User: The target is a bacterial HEPN domain-containing protein: MNQKDACLFALDRAKLFENSGHRTRFKELMDCYNHFPFFTNGLCKCMYLSAWDEPHFCIMLEMLTDLSLGKEATTDDMRENGDVLADKQEDGEYYVYQLSNAFLDNTSFHLDESVNLEPEFRYIIDRALAAAEVIDSSLSLEIP
The starting design is an 80-residue minibinder: MSDDEDLDAEEAEEIVADAREELAETLDEVRERRRNRANGDDRERKEQFPRDRRELIRALRRYIAALEAQDEVEEEEDDD

In silico complex, binder last:
Amino acid sequence: MNQKDACLFALDRAKLFENSGHRTRFKELMDCYNHFPFFTNGLCKCMYLSAWDEPHFCIMLEMLTDLSLGKEATTDDMRENGDVLADKQEDGEYYVYQLSNAFLDNTSFHLDESVNLEPEFRYIIDRALAAAEVIDSSLSLEIP
Amino acid sequence: MSDDEDLDAEEAEEIVADAREELAETLDEVRERRRNRANGDDRERKEQFPRDRRELIRALRRYIAALEAQDEVEEEEDDD
Repeated sequence: MNQKDACLFALDRAKLFENSGHRTRFKELMDCYNHFPFFTNGLCKCMYLSAWDEPHFCIMLEMLTDLSLGKEATTDDMRENGDVLADKQEDGEYYVYQLSNAFLDNTSFHLDESVNLEPEFRYIIDRALAAAEVIDSSLSLEIP
Repeated sequence: MSDDEDLDAEEAEEIVADAREELAETLDEVRERRRNRANGDDRERKEQFPRDRRELIRALRRYIAALEAQDEVEEEEDDD
């Protein structure tokens, strides 16, 4: 059994896909990119996060395509795309972008309790953090 | 060998190079269209997202298939 199928199965069992569209977009990214050398648990978490809707999915797809072509294989390129998301002038988008950076950098993410977020963004962030734990336990990349 | 050996290593490399070039061109076009449409009509932007996604996914799947075919050819030649 390959690791991408195990990851999808674990997320399904945890009921972490919000709808069939979310699952379909995540699966498509996984099908395309799981065998590239730049694939990491952190990137998989960002794939889950971006698959939430079409605009974020399309931005992630463009960025991953750029990585697959070997032109720009750094997290700085992904951060620049996050700046595009922040241009929507919603504070929640900025924190979603910061979460994606934390996933890519394998660093802790802490949302200051004083931050005033709309409930939908706090929900998305909480779900992505839960999915991150599932991904870490189902997508172990300890290769012999 | 069998009918699945339509490709040699040189042909596989050429197919990968062609698919890679098409993917790079498609990516450039999608980025340019998104840049130009940031100032455009919301209706046009919403209709363009699905088209751009489909074009990019199609080119990407072609590139990945070419890479997988190349890997299979290389494994057969390592038998030597």
Where do they meet?

Advisor: On a mostly helical target surface. The binder's first helix lies along target Glu62, Thr65, Asp66 and Leu69. Its second spans from acidic target Glu54, past Leu61, to a largely hydrophobic patch around Cys32, Tyr33 and Phe36. All structures and outcomes here are computed, not measured.

User: Does the binder mutation E68L make the predicted association less stable?

Advisor: No, it becomes more stable, and this candidate becomes the running best. Both side chains only graze target His35, so contacts don't explain the gain.

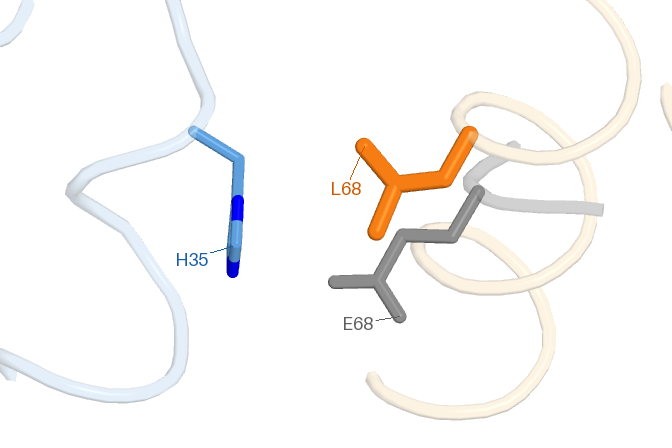
E68L near target His35, with the old side chain gray, the new one orange and target residues blue. Dashes in these pictures mark polar contacts in a single prediction; a bond that most other predictions lack is treated as absent in the text.

User: After A12L+I57L+Y63F+I64K, does predicted binding go down?

Advisor: Yes, sharply. No reliable placement emerges. Binder Ile57 originally meets target Glu28 and Leu61, while binder Tyr63 and Ile64 share target Phe36. No single mutation can be blamed from this candidate.

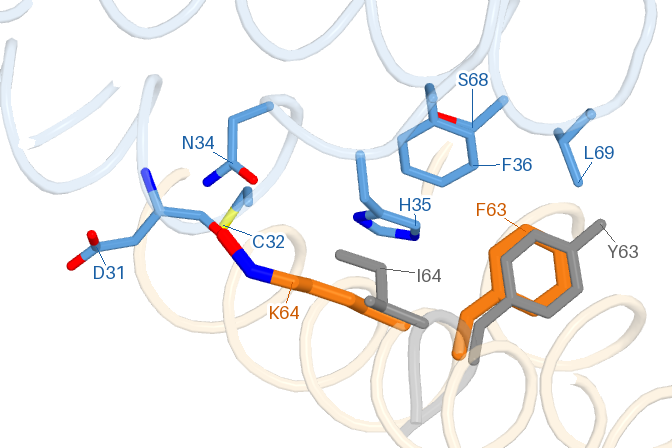
I64K and Y63F with target Cys32, His35 and Phe36.

User: Which way does predicted affinity move with I64K alone?

Advisor: Steeply downward. The lysine keeps target Cys32 and His35 and hydrogen-bonds to the backbone of target Asp31, but loses Phe36. That bond probably cannot repay putting a charge against a hydrophobic patch.

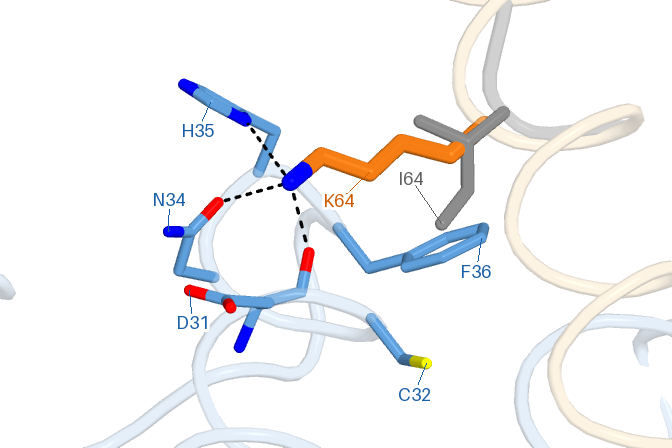
I64K with target Asp31, Cys32, His35 and Phe36.

User: How does R53Q+L56R+I57T+I64L change affinity?

Advisor: It probably lowers it greatly, and the binder's position becomes uncertain. Glutamine cannot reproduce binder Arg53's salt bridge to target Glu54, and both nonpolar side chains against target Leu61 turn polar or charged. Either could contribute.

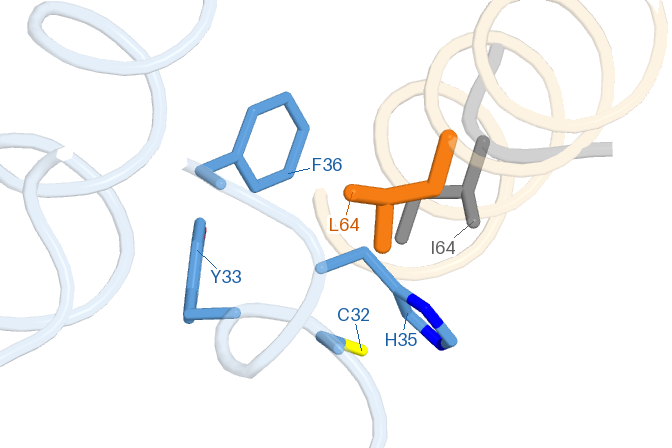
I64L laid onto the earlier pose, with target Cys32, His35 and Phe36.

User: Is R53K a predicted improvement in binding?

Advisor: No, a regression. Lysine still pairs with target Glu54 but trades Phe57 for Cys58. Elsewhere, binder Leu27, Val30 and Leu60 lose contacts, and binder Arg31 approaches the like-charged target Lys71. Charge alone apparently cannot replace arginine's longer, flat-tipped side chain.

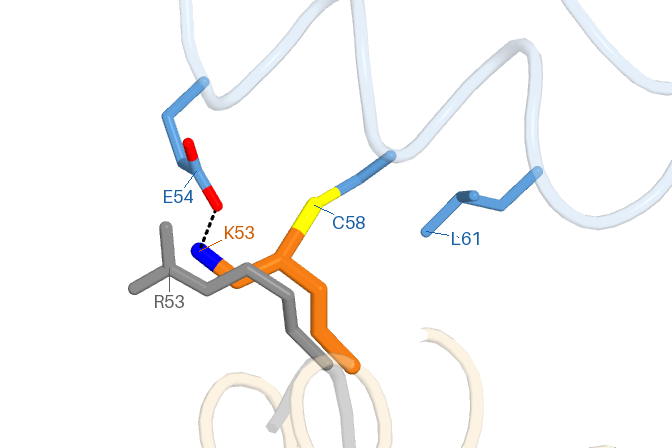
R53K with target Glu54 and Cys58, the old binder laid onto the new pose.

User: True or false: F49H+R53V+L56K+Y63L would boost predicted affinity.

Advisor: False; it plummets, with no dependable docking. The mutations remove the charge paired with target Glu54, put one beside hydrophobic target Leu61, and replace the rings against target Cys58 and Phe36. Their effects can't be separated.

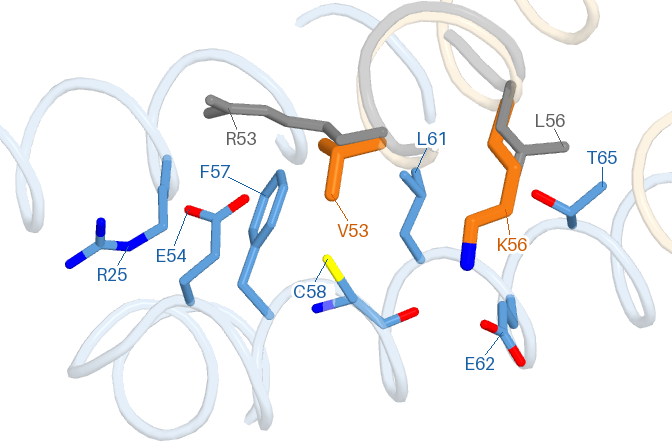
R53V and L56K laid onto the earlier pose, with target Glu54, Phe57 and Leu61.

User: Does L27R+V30P+I64L+L68A destabilize the modelled complex?

Advisor: Yes, severely, leaving the arrangement unresolved. Binder Leu27 and Val30 normally rest against target Glu62. Arginine is a poor copy of that nonpolar surface, and proline may kink the first helix.

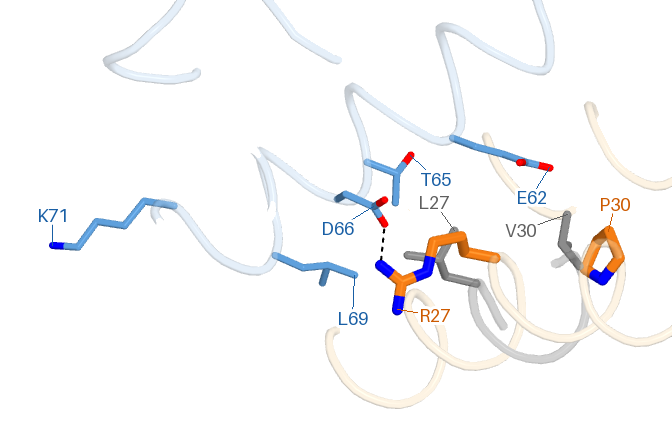
L27R and V30P with target Glu62, Thr65 and Asp66.

User: After V30I+L56Y+Y63H+I64A, is binding expected to fall?

Advisor: Yes, a long way. Binder Tyr56 hydrogen-bonds to target Thr65, but the binder shifts and loses its salt bridges to target Glu62 and Asp66. Binder Ile30 moves to target Leu61, while His63 leaves target Phe36 and Ala64 retains only that contact. The losses seem to outweigh the new bonding.

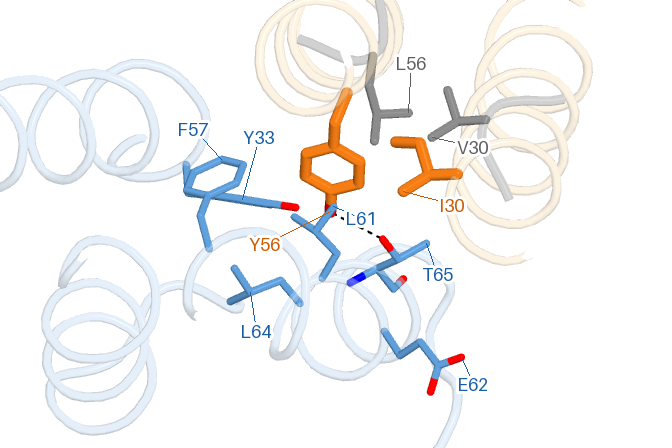
L56Y and V30I with target Phe57, Leu61 and Thr65.

User: Where does computed affinity go with L23F+L60Q+R61Q+L67F?

Advisor: Far downward. Binder Phe23 keeps leucine's partners, and position 61 still just brushes target Cys32. Binder Gln60 hydrogen-bonds to target Tyr33 but gives up Cys32, and binder positions 63 and 67 both lose target Phe36. Uncovering that patch may be the cost.

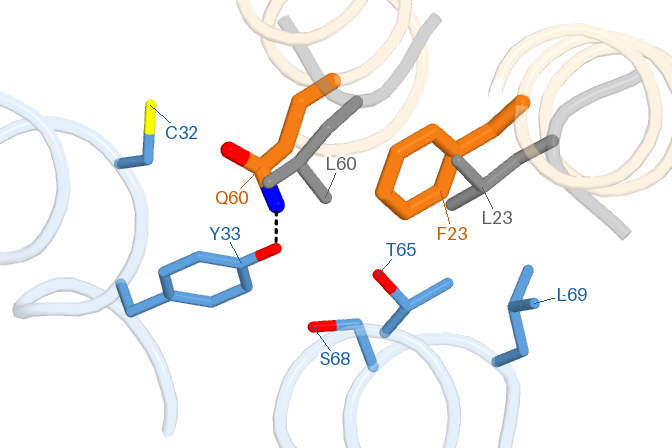
L60Q and L23F with target Cys32, Tyr33, Thr65 and Leu69.

User: What does I57L do to affinity?

Advisor: It probably lowers it substantially. Leucine keeps target Leu61 but exchanges Glu28 for Phe57. Since the two side chains are isomers, isoleucine's branching near the backbone likely matters to the fit.

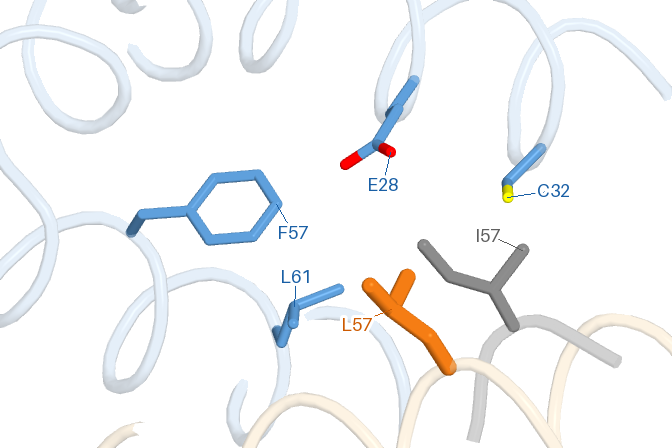
I57L with target Glu28, Phe57 and Leu61.

User: Does L23R+R61K+Y63L+L68I improve modelled binding?

Advisor: No, it is a large regression, without a trustworthy bound position. Arginine brings charge to where binder Leu23 meets target Thr65 and Leu69, and the ring against target Phe36 disappears. Both are plausible causes.

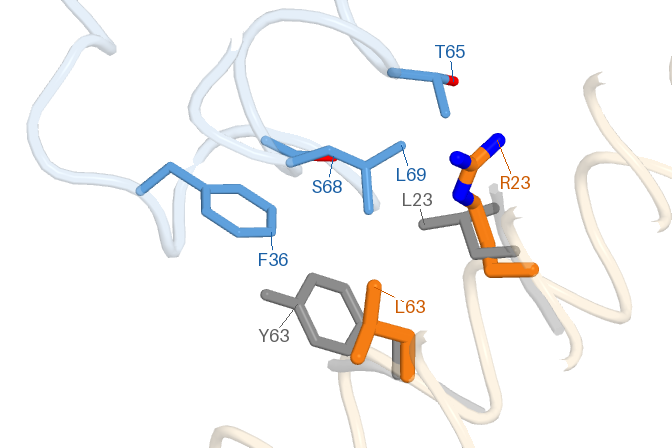
L23R and Y63L laid onto the earlier pose, with target Phe36, Thr65 and Leu69.

User: True or false: V30A+R34D+P50G+L56N would raise predicted affinity.

Advisor: False; it drops heavily, and the placement is unclear. Binder Arg34's salt bridge with target Glu62 gives way to likely repulsion, while alanine and asparagine offer less nonpolar surface to target Glu62 and Leu61.

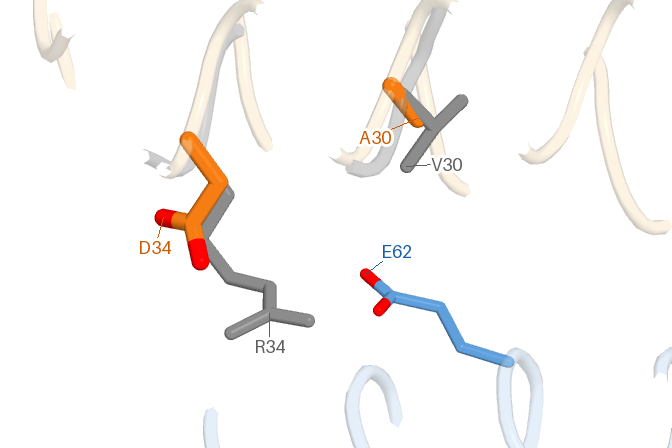
R34D and V30A laid onto the earlier pose, with target Glu62.

User: Does Q48A+P50S+L60S+Y63F make the predicted association less stable?

Advisor: No, more stable, and it becomes the running best. The binder shifts: its Ser60 meets target Leu61 instead of Cys32 and Tyr33, and its Phe63 moves from target Phe36 to Tyr33. Binder Ala48 and Ser50 have no lasting contacts. The smaller serine may make room for this fit, though no mutation is isolated. The shift also brings binder Asp42 near target Asp87.

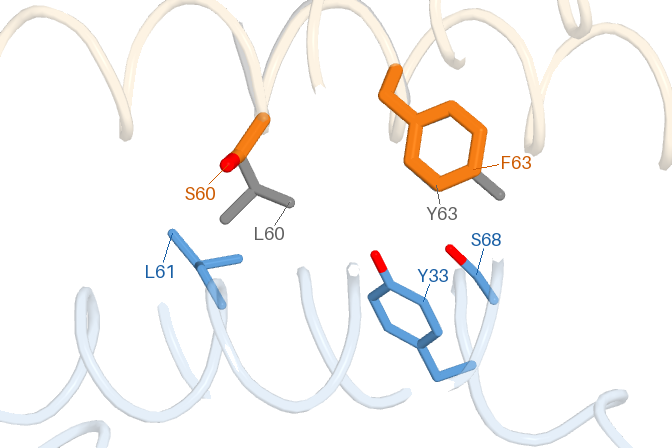
L60S and Y63F with target Tyr33 and Leu61, the old binder laid onto the new pose.

User: After D42G+F63W, does predicted binding go down?

Advisor: No, it goes up, giving a new running best. Glycine removes the negative charge near target Asp87, and tryptophan, whose ring has an NH that phenylalanine lacks, hydrogen-bonds to target Tyr33. Either or both may help.

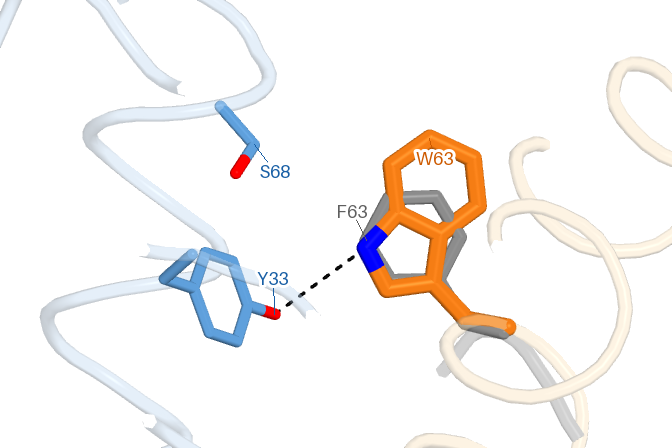
F63W with target Tyr33 and Ser68.

User: Which direction does expected affinity take with R53K+D80S?

Advisor: Sharply downward. Binder Lys53 touches target Glu54, Pro55 and Cys58 just as arginine does, position 80 stays off the interface, and new polar contacts even appear elsewhere. Contacts don't explain the loss, though it echoes R53K alone.

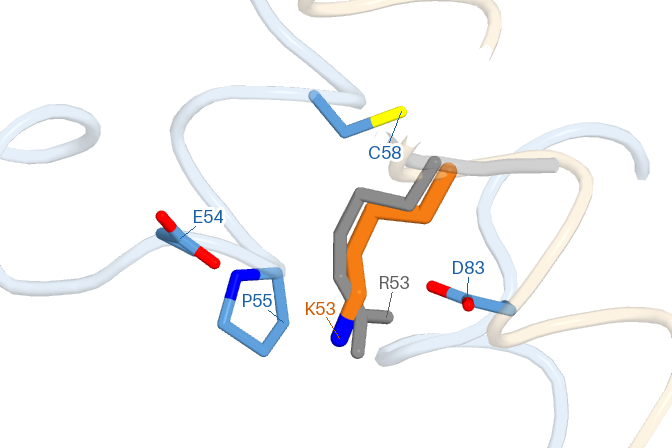
R53K with target Glu54, Pro55 and Cys58.

User: How does A24M+R34P+R53P+S60M change affinity?

Advisor: It probably lowers it a great deal. Binder Met24 reaches target Leu69, and Met60 reaches target Cys32, Tyr33 and Phe36. However, the binder shifts, its Pro34 loses the salt bridge to target Glu62, and its Pro53 leaves target Glu54. Prolines may also distort both helices.

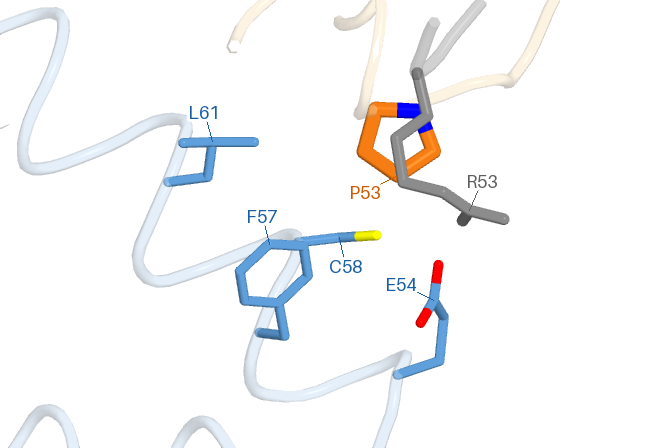
R53P with target Glu54, Phe57 and Cys58, the old binder laid onto the new pose.

User: Which design comes out best overall?

Advisor: The one carrying D42G+Q48A+P50S+L60S+Y63W+E68L, predicted to bind far better than the start, with a confidently modelled interface: MSDDEDLDAEEAEEIVADAREELAETLDEVRERRRNRANGDGRERKEAFSRDRRELIRASRRWIAALLAQDEVEEEEDDD

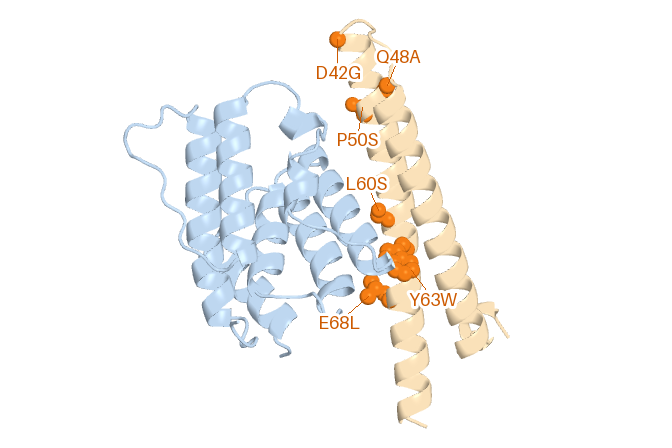
The final complex, target pale blue and binder pale orange, with side chains that differ from the start as orange spheres.

User: What does this target want from a binder?

Advisor: The predictions favor positive side chains facing its acids: binder Arg31 and Arg34 at target Glu62 and Asp66, and binder Arg61 at target Glu28. Nonpolar binder Leu23, Leu27 and Leu56 cover the target stretch from Cys58 to Thr65, while binder Ile64, Leu67 and Leu68 cover target Asp31, Cys32, Tyr33 and Phe36.

Single mutations support arginine over lysine at binder position 53, isoleucine over leucine at 57, isoleucine over lysine at 64, and leucine over glutamate at 68. A small residue at 60, tryptophan at 63 and no acid near target Asp87 are favored only within combinations.

The predictions argue against charge on the hydrophobic patch and, less directly, against helix prolines at contact positions or giving up the salt bridges to target Glu62.